Mutating a nanobody against Corallincola RNA 2',3'-cyclic phosphodiesterase

The nanobody covered two helical stretches and the adjoining loop residues of the RNA 2',3'-cyclic phosphodiesterase from Corallincola. One stretch offered a tryptophan and a leucine among several glutamines, and the other ended in a small nonpolar patch of alanine and leucine.

Target sequence: MTNQGKRLFLALGFNRKIQRQISQYQNQFATWGSLVSTTNLHQTLAFLGQLGEEQEQQLRLWCRQISAAGFKQTCDHFGYWRKPQIIYLAPGVPPPQLLSLVTSLHQITDALGIEREQRPYQPHITLCRKVRQPPELADLAVDISFHADHFALFQSRSEATGVRYIELERWPLLGN

Starting nanobody: EVQLVESGGGLVQAGGSLRLSCVASGIIIDNHLMAWYRQPPGNERDWVATILGDEILYADSVKGRFTVSRDNAKNTLYLQMNSLEPEDTATYYCWDLRNNIWGQGTLVTVSS

The two are predicted to dock like this:
């Protein structure tokens, strides 16, 4: 670490059952790039960058105030983004509750002066990085569903063996 | 240049009251996430209260005794401190979280 501040993001994490299901689909891409490790699988809600201790304290305080519904997400296709060179898994139709949660988080990040992308939020789970040329993705079937019952704050830490994502705090999403 | 200037600190006996002001210049703060922090002598900064819009969060140690308010016409954030205790002795800082700007602080000393 060359910096004392933490590199942070908000995300949906996955339990071992969902991680295993995703890994089974992910493995077909092993020769096309670098697979995201099972414990690093996530769906980003908001990037935060490096925050100071007091900024992180305020972020956590306001995340605890969020009252948002849980939801089911069905991921039904793979995609590829050329610029970041990733293969990803995504829902064709994002749940409305997910979009509402992201809007609430944007209010917090905007208040903290954290700049964000101007384009609409595109939910995805990165499966493989450093993909120069993807295989044909349109013909590959996938159908993974999970229930989101919490969201969490993660630290991105660079280690000798690669990037490790460490969950710092989680907050419940409400049931019916 | 953007500045936050705290004022209203001083010496007060336990049980007394003080009202702190944080006047902003160079920016309009009326919709900003704003906070009060305090630093007791020889200690780290502690969170006191935070305001965003109409919602205010207070640290447990000050709930019921301290009140935050904002006067948008004067571009000023206030901290009303009642029932002061010696442990409230600290330098009090105003923070505009959106711009990440801190004031220089105002000292509050509560004598027993």
């Amino acid at each position: 670490m060359t910096n004392q501040g933490k590199r942070l993001f908000l995300a949906l994490g996955f339990n071992r059952k969902i991680q295993r299901q995703i890994s089974q689909y992910q493995n077909q891409f092993a020769t096309w790039g670098s697979l995201v490790s099972t414990t690093n699988l996530h769906q980003t809600l908001a990037f935060l960058g490096q925050l100071g201790e007091e900024q992180e304290q305020q972020l956590r305080l306001w995340c605890r105030q969020i009252s948002a519904a849980g939801f089911k997400q069905t991921c039904d296709h793979f995609g590829y983004w050329r610029k970041p060179q990733i293969i990803y898994l995504a829902p064709g139709v994002p749940p409305p509750q997910l979009l509402s949660l992201v809007t609430s988080l944007h209010q917090i990040t905007d208040a903290l002066g954290i700049e964000r992308e101007q384009r609409p939020y595109q939910p995805h789970i990165t499966l493989c990085r450093k993909v120069r040329q993807p295989p044909e993705l349109a013909d590959l079937a996938v159908d993974i569903s999970f229930h989101a019952d919490h969201f969490a704050l993660f630290q991105s830490r660079s280690e000798a063996t690669g990037v490790r994502y460490i969950e710092l705090e989680r907050w419940p999403l409400l049931g019916n | 240049e953007v500045q936050l200037v705290e004022s209203g600190g001083g010496l007060v006996q336990a049980g007394g009251s003080l009202r702190l002001s944080c006047v902003a210049s160079g920016i309009i703060i009326d919709n900003h996430l704003m906070a009060w922090y305090r630093q007791p002598p020889g200690n780290e900064r502690d969170w006191v209260a935070t305001i965003l819009g109409d919602e205010i969060l207070y640290a447990d140690s000050v709930k019921g005794r301290f009140t935050v308010s904002r006067d948008n016409a004067k571009n000023t954030l206030y901290l009303q401190m009642n029932s002061l205790e010696p442990e409230d002795t600290a330098t009090y800082y105003c923070w505009d979280l959106r711009n990440n700007i801190w004031g220089q602080g105002t000292l509050v000393t509560v004598s027993s």

All structures and all shifts in binding were computed, and none was checked by experiment. Residues are numbered sequentially along each chain, without an antibody scheme.

The first mutant carried asparagine in place of His32, a CDR1 residue with no lasting target contact. The result was a predicted gain, and it became the current lead. Asn32 only grazed target Ala111, but binder Leu33 shifted from target Ala111 and Leu112 to Gln58, while binder Trp95 and Leu52 picked up target Gln58 and Gln107, respectively. The benefit was probably indirect.

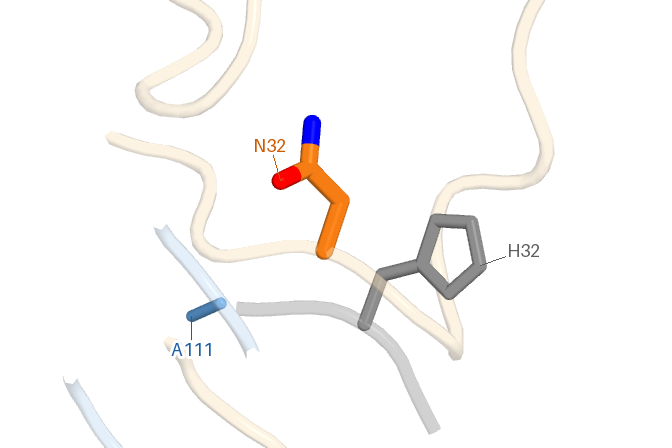
Asparagine in place of His32 near target Ala111, with the old side chain gray, the new one orange and the target's residues blue. These views use one predicted model apiece and draw its polar contacts as dashes; the text follows the consensus of the predictions, so the two can differ.

Isoleucine then went in place of Leu33, which lay against target Gln58 and Trp62. A large loss was predicted. The nanobody could not be placed reliably, perhaps because branching next to the backbone fitted this spot poorly.

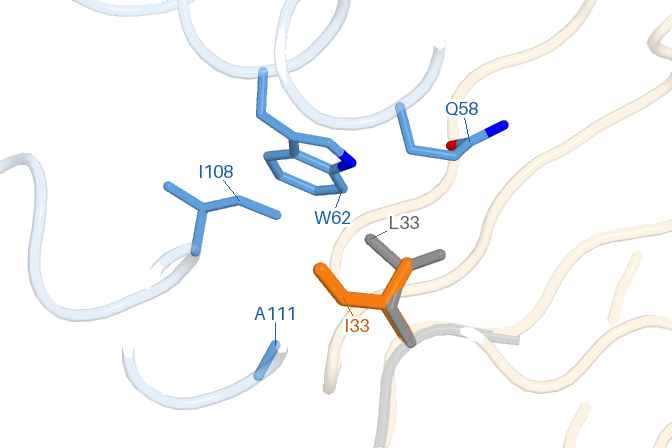
Isoleucine in place of Leu33, overlaid on the earlier pose by target Gln58 and Trp62.

A double mutant put asparagine in place of both Thr50 in CDR2 and Arg98 in CDR3. The threonine had hydrogen-bonded to target Gln58 and touched Trp62, and the arginine had met target Gly113. The pair gave a large predicted loss. With no trustworthy pose, and two changes at once, the cause stayed open.

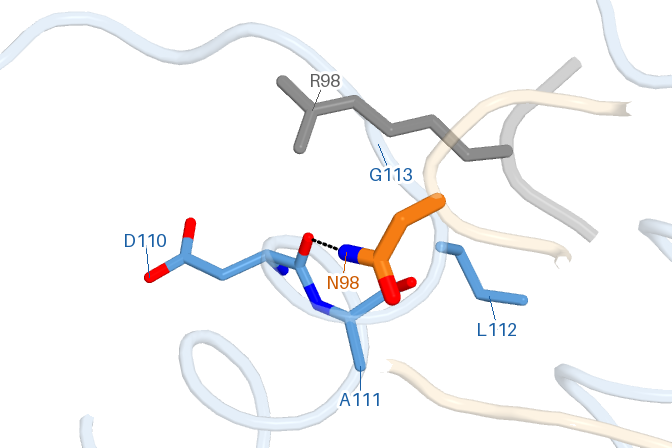
Asparagine in place of Arg98, with target Asp110 through Gly113.

Leucine in place of Thr50, the partner of target Gln58 and Trp62, came with lysine in place of Asn100, a CDR3 residue resting on target Gln55. The predicted loss was large, and no dependable complex emerged. Leucine cannot supply threonine's side-chain hydrogen bond, though the lysine could equally have been responsible.

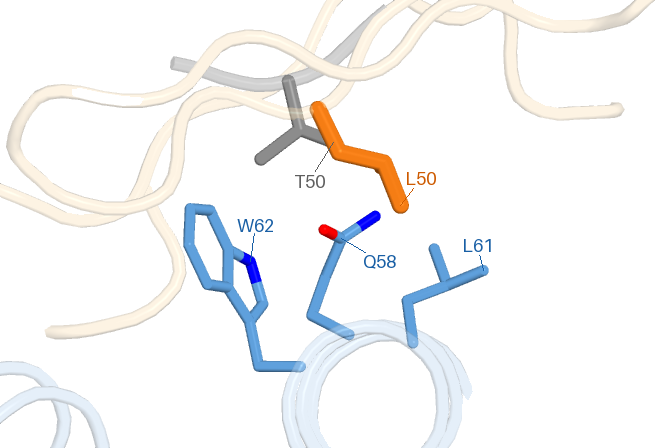
Leucine in place of Thr50, overlaid on the earlier pose by target Gln58, Leu61 and Trp62.

The next mutant combined serine in place of Thr50, beside target Gln58 and Trp62, with glycine in place of Leu97. That CDR3 leucine had touched target Gln55, Ala111 and Leu112, with a backbone hydrogen bond to Gln55. A predicted gain carried both mutations into the current lead. Ser50 kept the bond to Gln58 and the contact with Trp62. Gly97 made little contact, but binder Leu33 regained target Ala111 and Leu112 and formed a backbone-to-backbone hydrogen bond with Ala111. Removing bulk may have let CDR1 settle closer.

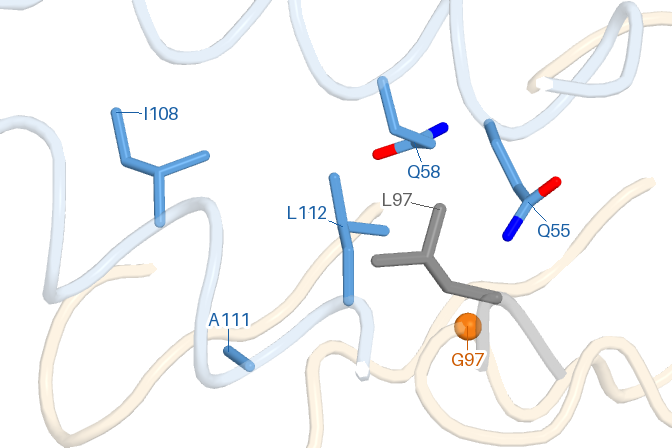
Glycine in place of Leu97, with target Gln55, Ala111 and Leu112.

Asparagine was tried in place of Gly97, which only brushed target Gln55, Ala111 and Leu112. This brought a large predicted loss. Asn97 bonded to the Ala111 backbone and touched Leu112, while binder Leu33 lost its own bond to Ala111 and its contact with Trp62. Binder Arg98 also lost a bond to target Asp110. The new amide may have competed with CDR1 for the same backbone.

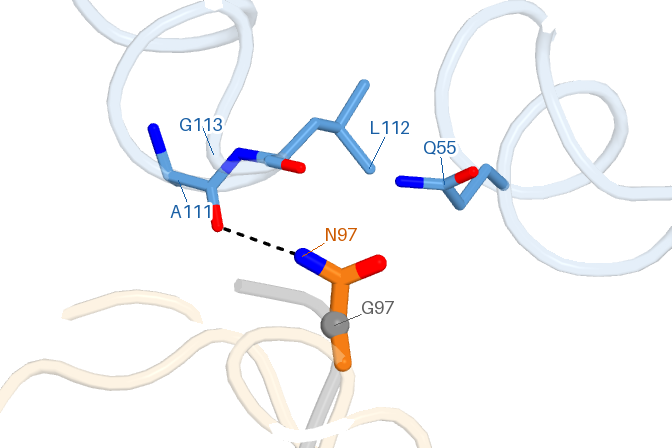
Asparagine in place of Gly97, with target Ala111 and Leu112.

Leucine in place of the lightly contacting Gly97 restored the original residue while keeping Ser50. A loss was predicted, so glycine itself helped in this background. Leu97 reached target Gln58 and Leu112, apparently at the expense of binder Leu33, which gave up Gln58 and its bond to Ala111.

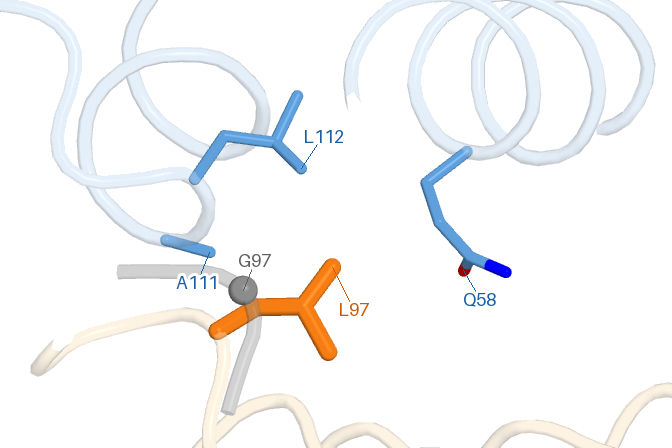
Leucine in place of Gly97, with target Gln58, Ala111 and Leu112.

Two CDR2 mutations followed: aspartate in place of Glu55, which touched target Trp62, and lysine in place of Leu57, which covered target Leu61, Trp62 and Gln65. Together they produced a large predicted loss. The nanobody changed pose, leaving Asp55 just within reach of target Gln55 and Lys57 on target Gly113. A charge on the nonpolar patch was a plausible cause, though the two mutations were not separated.

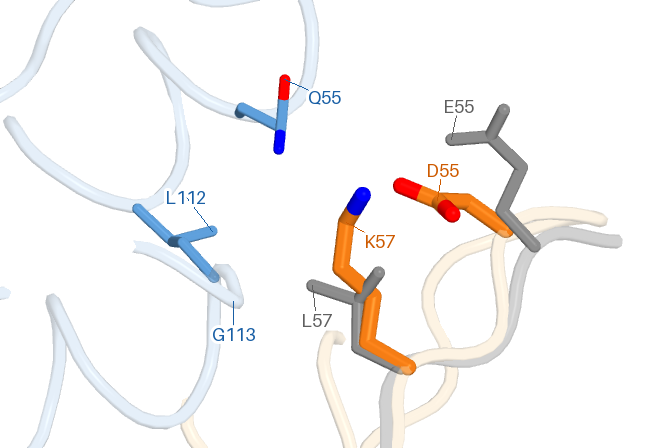
Lysine in place of Leu57 and aspartate in place of Glu55, with the old binder overlaid on the new pose by target Gln55 and Gly113.

Phenylalanine went in place of Ser50, which bonded to target Gln58 and touched Trp62. The mutant showed a large predicted loss. The ring still met Trp62, and binder Leu33 added target Ile108, but the hydrogen bond was gone. A small hydroxyl seemed to matter more here than extra nonpolar surface.

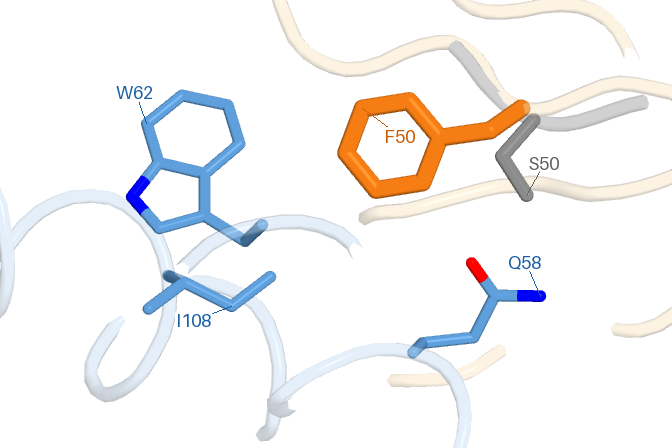
Phenylalanine in place of Ser50, with target Gln58, Trp62 and Ile108.

Alanine in place of Leu33 shortened a side chain spanning target Gln58, Trp62, Ala111 and Leu112. A large predicted loss followed. Ala33 kept the backbone bond and the last two contacts but no longer reached Gln58 or Trp62, and binder Tyr37 lost target Glu54. Leucine's value probably lay in bridging both helices.

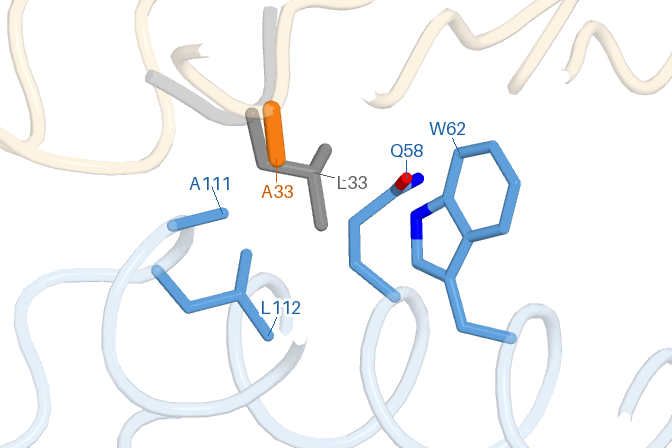
Alanine in place of Leu33, with target Gln58, Trp62, Ala111 and Leu112.

Glutamate was put in place of Leu57, over target Leu61, Trp62 and Gln65. The calculation returned a large predicted loss. The pose changed, and Glu57 ended up on target Gly113. Both charges at this position had now accompanied a displaced nanobody, suggesting that the patch needed a nonpolar partner.

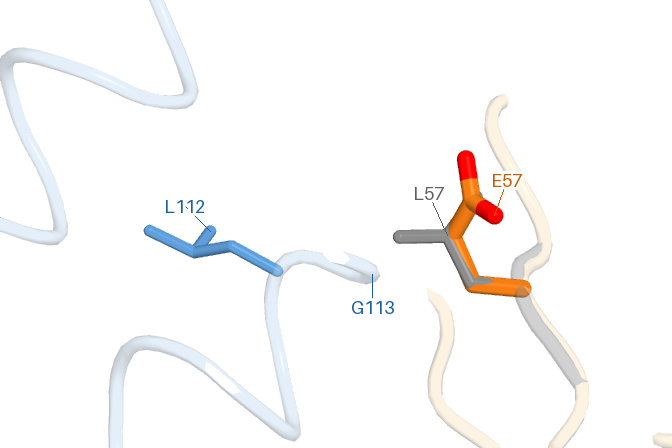
Glutamate in place of Leu57, with the old binder overlaid on the new pose by target Leu112 and Gly113.

Another mutant had isoleucine in place of Gly97, which skimmed target Gln55, Ala111 and Leu112. Predicted binding was essentially unchanged, and the current lead kept glycine. Like leucine, Ile97 met target Gln58 and Leu112 and cost binder Leu33 its Gln58 contact and backbone bond. Binder Trp95 also lost Gln58, and binder Glu44 came near the like-charged target Glu53. These contacts did not explain why isoleucine was tolerated, but they showed that losing the backbone bond was not decisive alone.

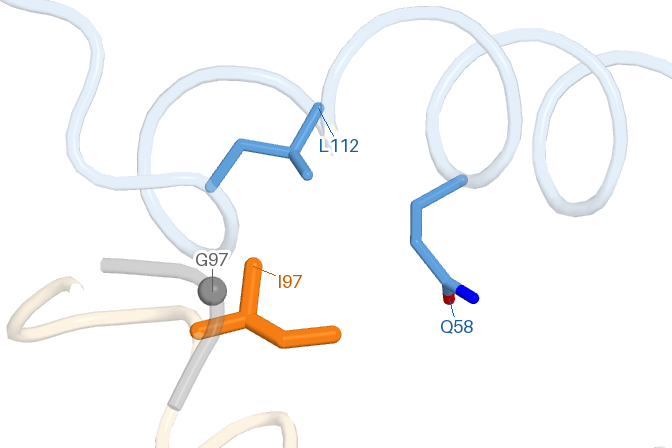
Isoleucine in place of Gly97, with target Gln58 and Leu112.

Asparagine in place of Ser50 exchanged the hydroxyl bonded to target Gln58 for an amide. The outcome was a large predicted loss. In a different pose, Asn50 scarcely reached target Trp62 and Ala111. Polarity alone appeared insufficient, perhaps because the larger group could not reproduce the bond's geometry.

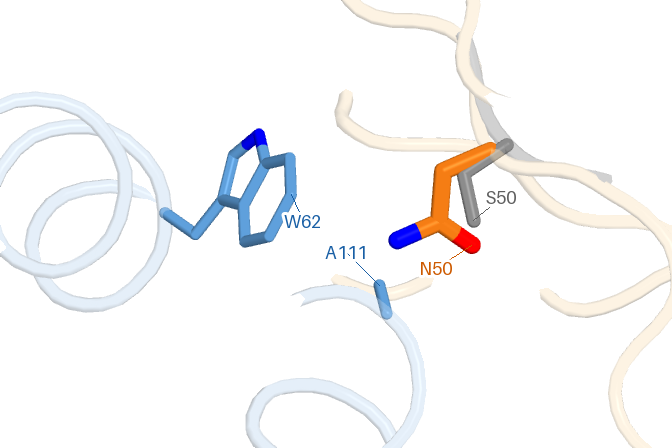
Asparagine in place of Ser50, with the old binder overlaid on the new pose by target Trp62 and Ala111.

Arginine in place of Leu33 and glutamate in place of Ser50 altered two residues that both touched target Gln58 and Trp62. A large loss was predicted, with no credible binding arrangement. Two larger, charged side chains were probably hard to bury mid-interface.

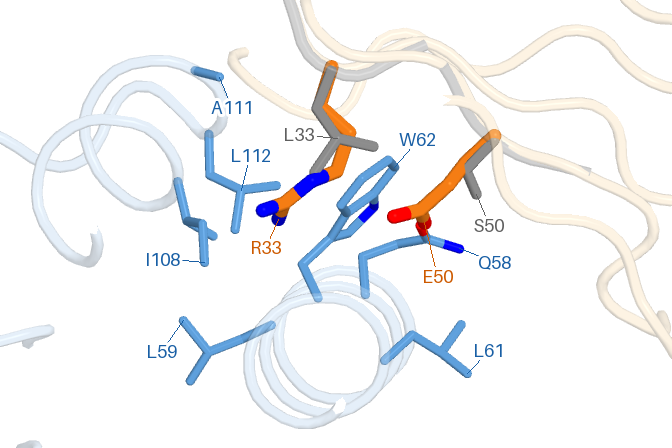
Arginine in place of Leu33 and glutamate in place of Ser50, overlaid on the earlier pose by target Gln58, Trp62 and Ala111.

Tyrosine went in place of Arg98, which bonded to the backbone of target Asp110 and lay along Ala111, Leu112 and Gly113. It gave a predicted gain and joined the current lead. Tyr98 kept those three contacts without the hydrogen bond. A flat ring may have suited this uncharged helix end better than a flexible, charged chain.

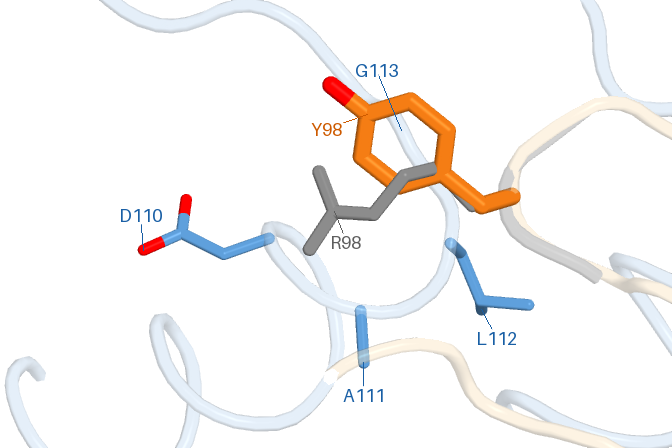
Tyrosine in place of Arg98, with target Asp110 through Gly113.

Glutamine in place of Asn100 lengthened the side chain on target Gln55 by one carbon. The predicted loss was large. No reliable pose was found, so contacts could not explain so strong a response.

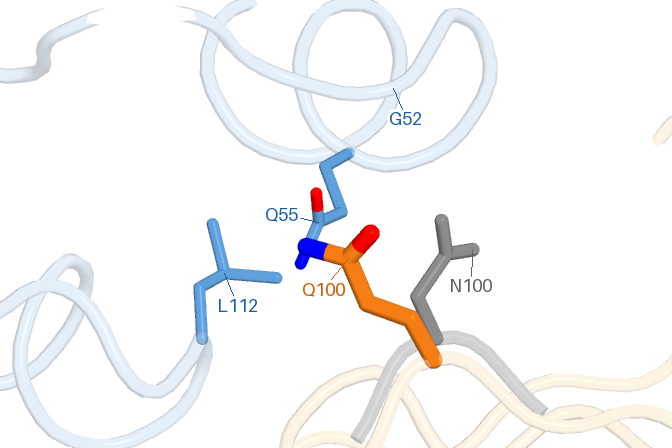
Glutamine in place of Asn100, overlaid on the earlier pose by target Gly52, Gln55 and Leu112.

Tyrosine was tried in place of Leu33, the link from target Gln58 and Trp62 to Ala111 and Leu112. It led to a large predicted loss and an uncertain pose. The ring was probably too bulky for the space.

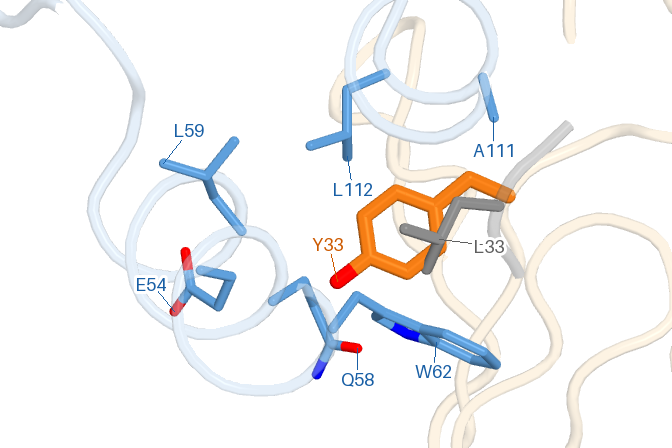
Tyrosine in place of Leu33, overlaid on the earlier pose by target Gln58, Trp62, Ala111 and Leu112.

The best design overall carried Asn32, Ser50, Gly97 and Tyr98. It showed a large predicted gain over the starting nanobody, with a confidently modelled interface.

Final nanobody: EVQLVESGGGLVQAGGSLRLSCVASGIIIDNNLMAWYRQPPGNERDWVASILGDEILYADSVKGRFTVSRDNAKNTLYLQMNSLEPEDTATYYCWDGYNNIWGQGTLVTVSS

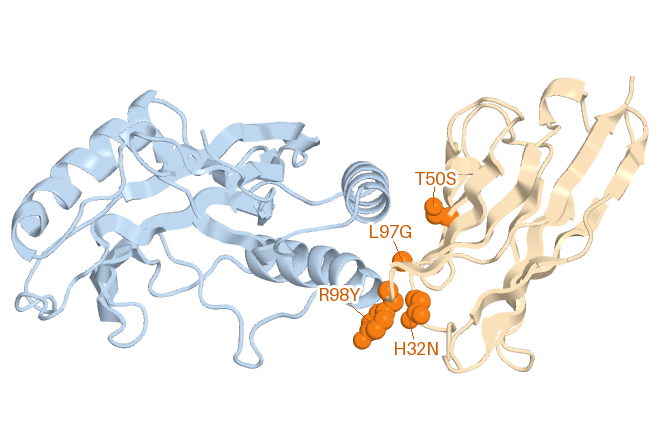
The final complex, with the target pale blue, the binder pale orange and the mutated side chains as orange spheres.

The predictions favored a binder fitted closely around target Gln58 and Trp62. That meant leucine at binder position 33 to bridge the helices, a small hydroxyl at 50 to bond to Gln58, and nonpolar leucine at 57 over target Leu61 and Trp62. They also preferred asparagine at 32 and 100, tyrosine at 98 against the helix end, and glycine at 97, where isoleucine was tolerated. The binder's framework aromatics Tyr37, Trp47 and Trp102, along with Leu52 and Trp95, contributed contacts but were never varied. The predictions argued against shrinking, enlarging or rebranching residue 33, losing the hydroxyl at 50, placing a charge at 57, using asparagine or leucine at 97, and lengthening residue 100.